Target, a tail fiber protein: MASILAPGNTAATSTDVVLAAGETATLGVYSAADGQLAGTMRFLVLMATPGADNVVADLTNHNRAVTVAGPGTFRVKRLASDGTAFGVFSEV

Starting binder, a nanobody (VHH): QVQLQESGGGLVQPGGSLRLSCAASGFTSGIHAMYWVRQAPEKGLEWVSTIDLNNGNTYYKDSVKGRFTVSRDNAKNTLYLQMNSLKPEDAAQYYCATIEFARRRPTRYRGQGTQVTVSS

The site includes the target's N-terminal stretch from Met1 to Asn9, a second segment from Tyr30 to Asp34, and nearby Ala85, Phe89 and Glu91. The nanobody meets it with all three CDR loops and part of its framework. Residues are numbered sequentially along each chain, not by an antibody scheme. All structures and binding changes here come from a model's assessment of each variant's interface, not from measurement.

## Trial 1: Position 101

Problem: How would you describe the impact on binding of mutating the binder's Phe101 to Gly?

Solution: Negative, the prediction says. In CDR3, Phe101 rests against the target's Met1, Ser3, Tyr30 and Phe89. With glycine, the binder cannot be placed reliably, probably because no side chain remains to cover this largely nonpolar patch.

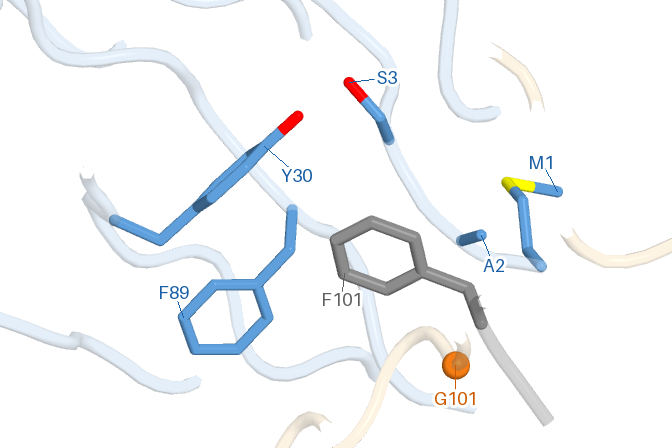
Phe101 to Gly, with the old side chain in gray, the new residue in orange, and the target's Met1, Ala2, Ser3, Tyr30 and Phe89 in blue. Here and below, any dashes link polar atoms that lie close in one sampled model; some don't hold up in repeat predictions, and the text doesn't count them.

## Trial 2: Position 106

Problem: Were the binder to carry Pro106 to Met, how would it fare relative to the parent sequence, the best design so far?

Solution: Better, by prediction, so Met106 is kept. This CDR3 proline touches only the target's Met1, whereas the longer, flexible methionine also reaches Tyr30 and Phe89. The backbones of the binder's Tyr60 and Arg104 gain hydrogen bonds to the target's Asn9 and Glu91, respectively, so better overall seating may contribute.

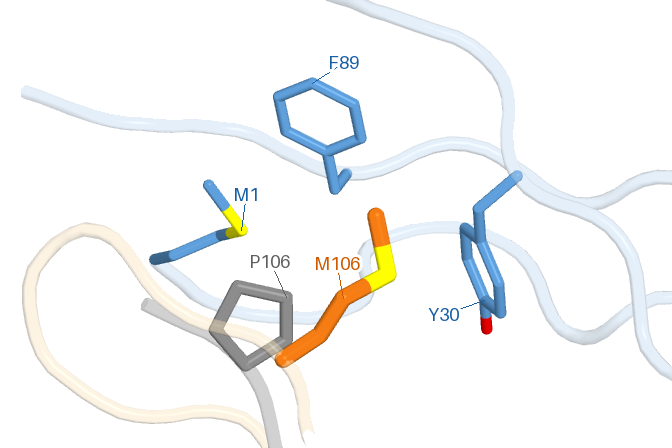
Pro106 to Met beside the target's Met1, Tyr30 and Phe89.

## Trial 3: Position 101

Problem: After Phe101 to His, does the binder bind more or less avidly?

Solution: Less avidly, as modelled. Histidine still meets the target's Met1, Ser3 and Tyr30 but loses Ala2 and Phe89, which phenylalanine touches in the parent sequence. A smaller, more polar ring seems to cover the patch less well.

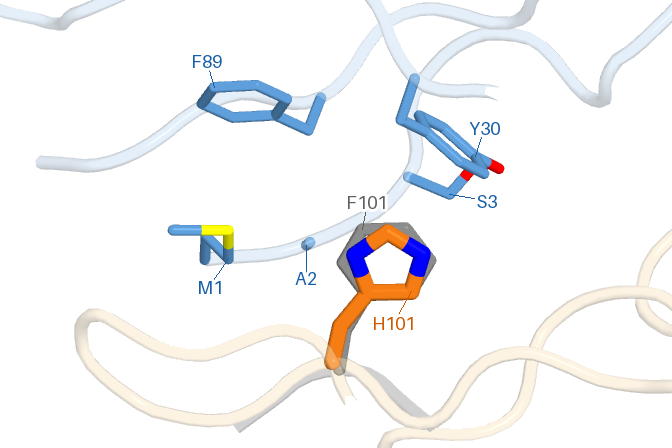
Phe101 to His among the target's Met1, Ala2, Ser3, Tyr30 and Phe89.

## Trial 4: Position 101

Problem: Tell me whether Phe101 to Ala affects how the binder binds.

Solution: It seems to: predicted binding weakens sharply. No trustworthy complex emerges. A methyl group presumably cannot span the target's Met1, Ala2, Ser3, Tyr30 and Phe89 as the ring does.

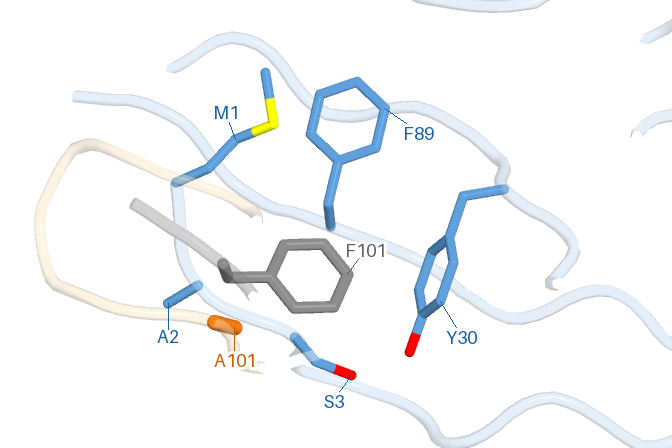
Phe101 to Ala with the target's Met1, Ala2, Ser3, Tyr30 and Phe89.

## Trial 5: Position 101

Problem: How does the Phe101 to Tyr variant stack up against the parent sequence?

Solution: Far behind it in predicted binding. Tyrosine adds only a hydroxyl, yet the binder's placement becomes uncertain. The patch around the target's Tyr30 and Phe89 may offer that group no room or no hydrogen-bond partner.

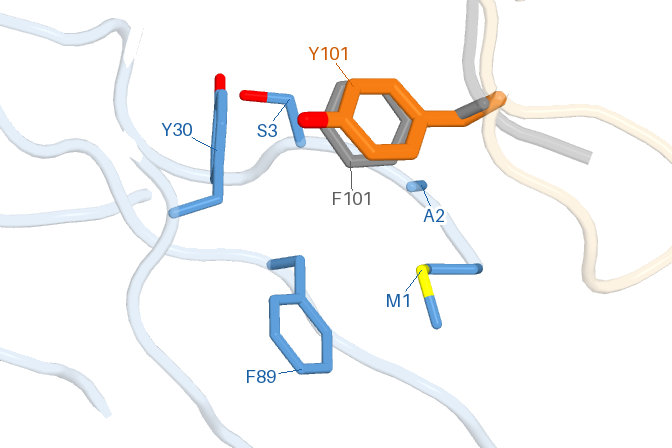
Phe101 to Tyr, laid onto the earlier design's pose, with the target's Met1, Ala2, Ser3, Tyr30 and Phe89.

## Trial 6: Position 32

Problem: How would you describe the impact of His32 to Phe in CDR1?

Solution: Positive, in the prediction, and Phe32 joins the parent sequence. Histidine lies against the target's Ser3, while phenylalanine contacts both Ala2 and Ser3. A larger, less polar ring may sit better over these small residues.

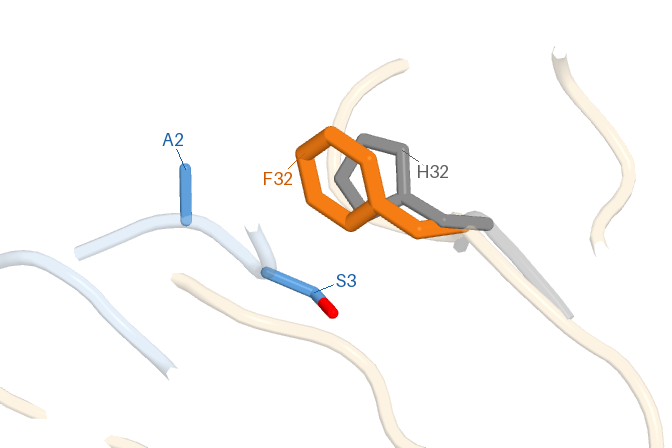
His32 to Phe beside the target's Ala2 and Ser3.

## Trial 7: Position 52

Problem: Were the binder to carry Asp52 to Leu, how would it fare?

Solution: It is expected to fare much worse. Asp52, in CDR2, leans on the target's Ala6, and the leucine variant has no dependable binding arrangement. Leucine might seem a natural partner for alanine, but its bulk or lack of polarity apparently suits this spot poorly.

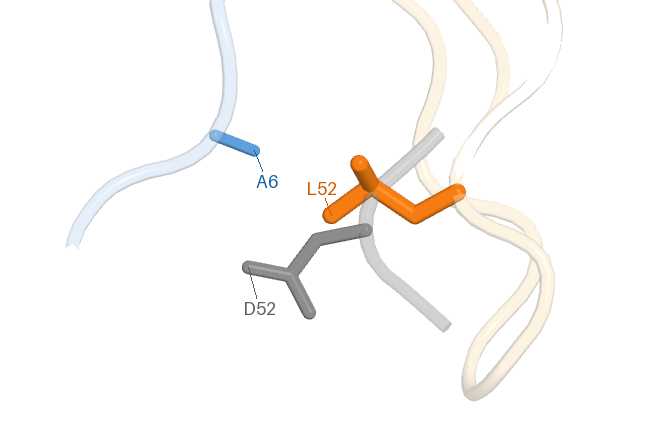
Asp52 to Leu next to the target's Ala6.

## Trial 8: Position 35

Problem: After Tyr35 to Trp in CDR1, does the binder bind more or less avidly?

Solution: More avidly, as computed, so Trp35 is carried forward. Tryptophan keeps tyrosine's contacts with the target's Pro7 and Ala32, adds Tyr30, and hydrogen-bonds to the Ala32 backbone. The binder's Arg108 also gains a hydrogen bond to the target's Ser31, while its Met106 leaves Tyr30. The broad indole and the new bonds probably outweigh that loss.

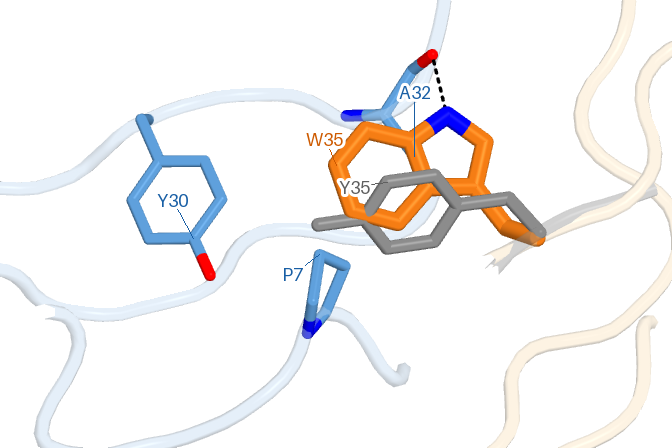
Tyr35 to Trp with the target's Pro7, Tyr30 and Ala32.

## Trial 9: Position 50

Problem: Tell me whether Thr50 to Trp in CDR2 affects binding.

Solution: It seems to: modelled binding weakens greatly. Threonine sits against the target's Pro7 and hydrogen-bonds to its backbone. With tryptophan, no convincing complex forms, probably because the hydroxyl is gone and the large ring crowds the target's loop.

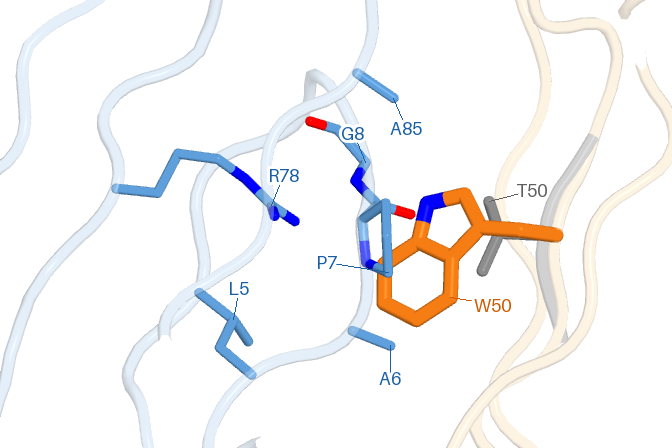
Thr50 to Trp, laid onto the earlier design's pose, with the target's Leu5 through Gly8, Arg78 and Ala85.

## Trial 10: Position 33

Problem: How does a binder with Ala33 to Phe stack up against the parent sequence?

Solution: Far behind it, by prediction. This CDR1 alanine only grazes the target's Ala6 and Pro7, while phenylalanine presses on both and on Ser3. However, the binder's Phe32 loses the target's Ala2 and Ser3, and its Trp35 loses Tyr30, although its Met106 regains that residue. The new ring seems to make its contacts at its neighbours' expense.

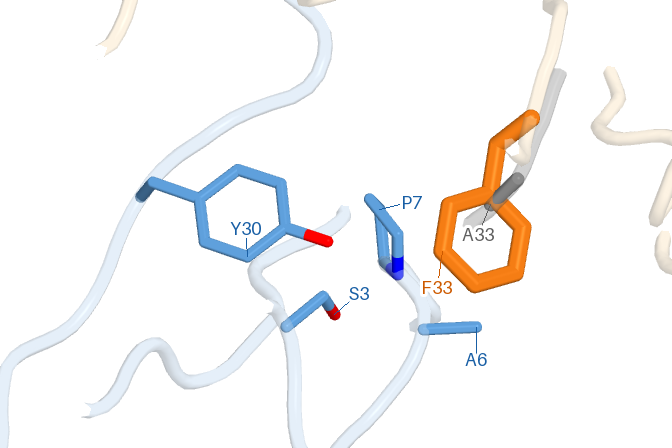
Ala33 to Phe among the target's Ser3, Ala6, Pro7 and Tyr30.

## Trial 11: Position 108

Problem: How would you describe the impact of Arg108 to Asn in CDR3?

Solution: Negative, according to the model. Arginine hydrogen-bonds to both the backbone and the side chain of the target's Ser31. Asparagine makes no lasting contact with the target; though polar, it is probably too short to reach.

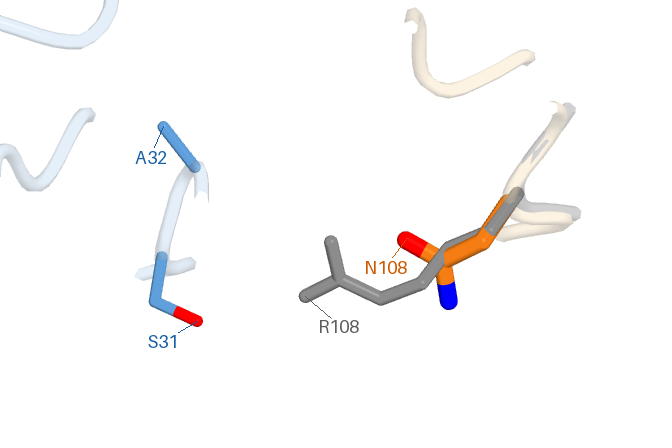
Arg108 to Asn near the target's Ser31 and Ala32.

## Trial 12: Position 32

Problem: Were the binder to revert Phe32 to His, how would it fare?

Solution: Worse than the parent sequence, as predicted. Both rings now touch the target's Ala2 and Ser3, so the contacts alone do not explain the difference. Phenylalanine's advantage may lie in its size or hydrophobicity rather than simply in reaching Ala2.

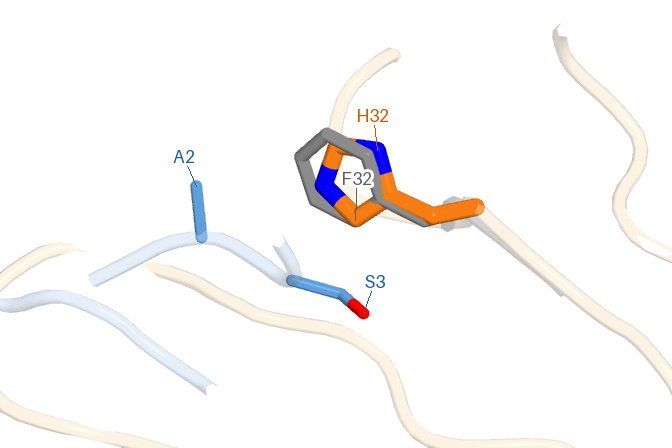
Phe32 to His beside the target's Ala2 and Ser3.

## Trial 13: Position 59

Problem: After Tyr59 to Phe in CDR2, does the binder bind more or less avidly?

Solution: Apparently neither; predicted binding is about the same, and Tyr59 stays. Either ring lies against the target's Gly8, which suggests that the hydroxyl contributes little.

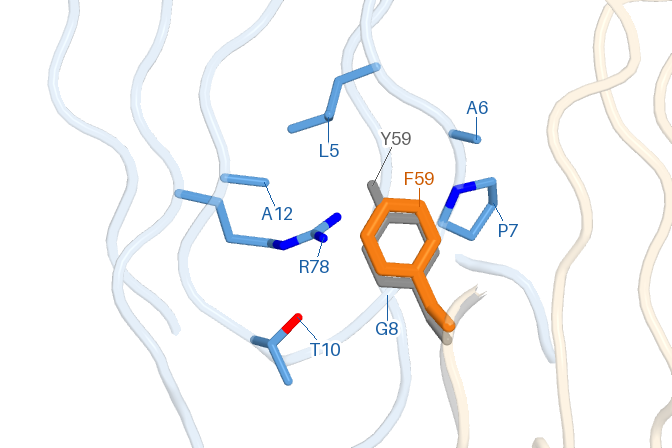
Tyr59 to Phe with the target's Leu5 through Gly8, Thr10, Ala12 and Arg78.

## Trial 14: Position 35

Problem: Tell me whether Trp35 to Asn affects how the binder binds.

Solution: It seems to: computed binding falls steeply. Asparagine still touches the target's Ala32 but gives up Pro7, Tyr30 and the backbone hydrogen bond. The binder's framework Trp47 also loses Ala32, and the return of its Met106 to Tyr30 does not compensate. A large ring appears necessary to bridge these two target segments.

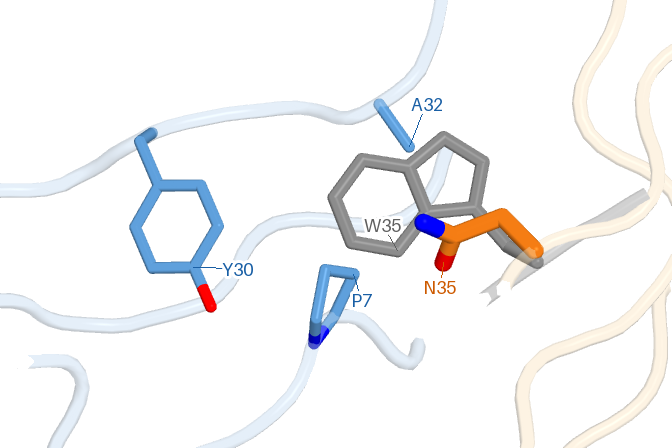
Trp35 to Asn with the target's Pro7, Tyr30 and Ala32.

## Trial 15: Position 104

Problem: How does the CDR3 variant Arg104 to His stack up against the parent sequence?

Solution: Roughly level in the prediction, so Arg104 remains. Both residues hydrogen-bond through their backbone to the target's Glu91. Histidine adds packing and a side-chain hydrogen bond there without clear benefit, so the shared backbone bond may be what matters.

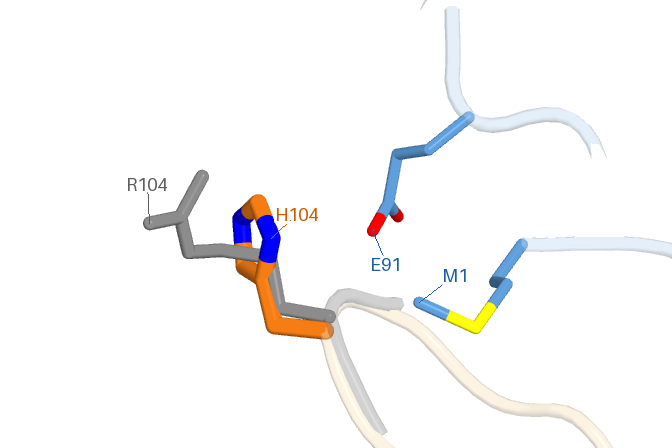
Arg104 to His near the target's Met1 and Glu91.

## Trial 16: Position 32

Problem: How would you describe the impact of mutating the binder's Phe32 to Tyr?

Solution: Negligible, as modelled, and Phe32 is retained. Tyrosine covers the same target residues, Ala2 and Ser3. A six-membered ring seems sufficient here, and the hydroxyl is tolerated, unlike at binder position 101.

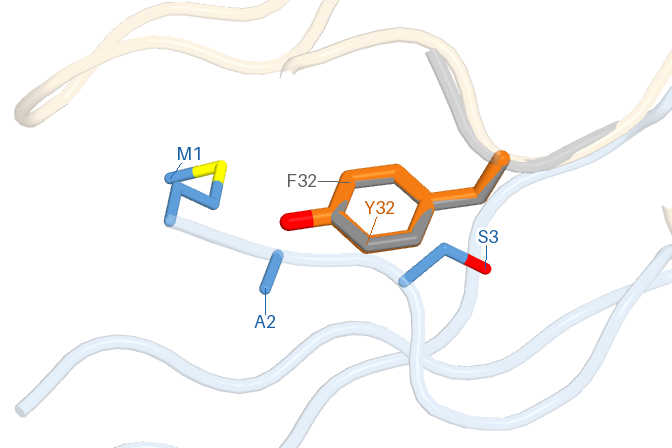
Phe32 to Tyr beside the target's Met1, Ala2 and Ser3.

## Trial 17: Position 52

Problem: Were the binder to carry Asp52 to Asn, how would it fare?

Solution: It is predicted to fare worse, so Asp52 stays. Aspartate rests on the target's Ala6, whereas asparagine only brushes it. Their similar size suggests a role for the negative charge, which leucine also lacks, though the contacts show no charged partner on the target.

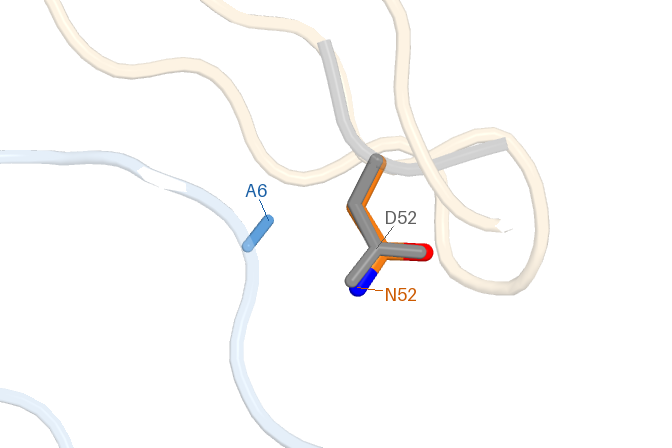
Asp52 to Asn next to the target's Ala6.

## The resulting design

The best design carries Pro106 to Met, His32 to Phe and Tyr35 to Trp. It is predicted to bind far better than the starting nanobody, and its interface is modelled with confidence.

Final sequence: QVQLQESGGGLVQPGGSLRLSCAASGFTSGIFAMWWVRQAPEKGLEWVSTIDLNNGNTYYKDSVKGRFTVSRDNAKNTLYLQMNSLKPEDAAQYYCATIEFARRRMTRYRGQGTQVTVSS

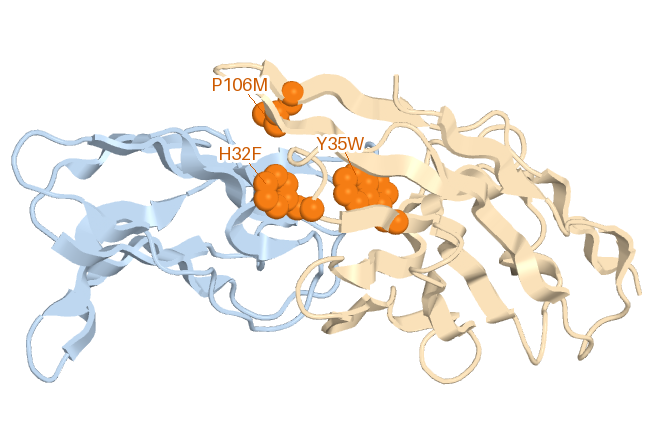
The whole final complex, with the target in pale blue, the binder in pale orange, and the side chains that differ from the start as orange spheres.

The predictions favor a binder that covers this site with well-fitted aromatic and nonpolar side chains. Binder position 101 calls for phenylalanine over the target's Met1, Tyr30 and Phe89, supported by methionine at 106. Position 35 does best with tryptophan spanning the target's Pro7, Tyr30 and Ala32. Positions 32 and 59 accept either phenylalanine or tyrosine.

Among the binder's polar residues, the predictions favor keeping Thr50 for its bond to the target's Pro7 backbone, Asp52 beside Ala6, and the long Arg108 reaching Ser31. Position 104 takes arginine or histidine. They argue against bulky rings at 33 and 50, leucine or asparagine at 52, histidine at 32, smaller side chains at 35, 101 and 108, and even an added hydroxyl at 101.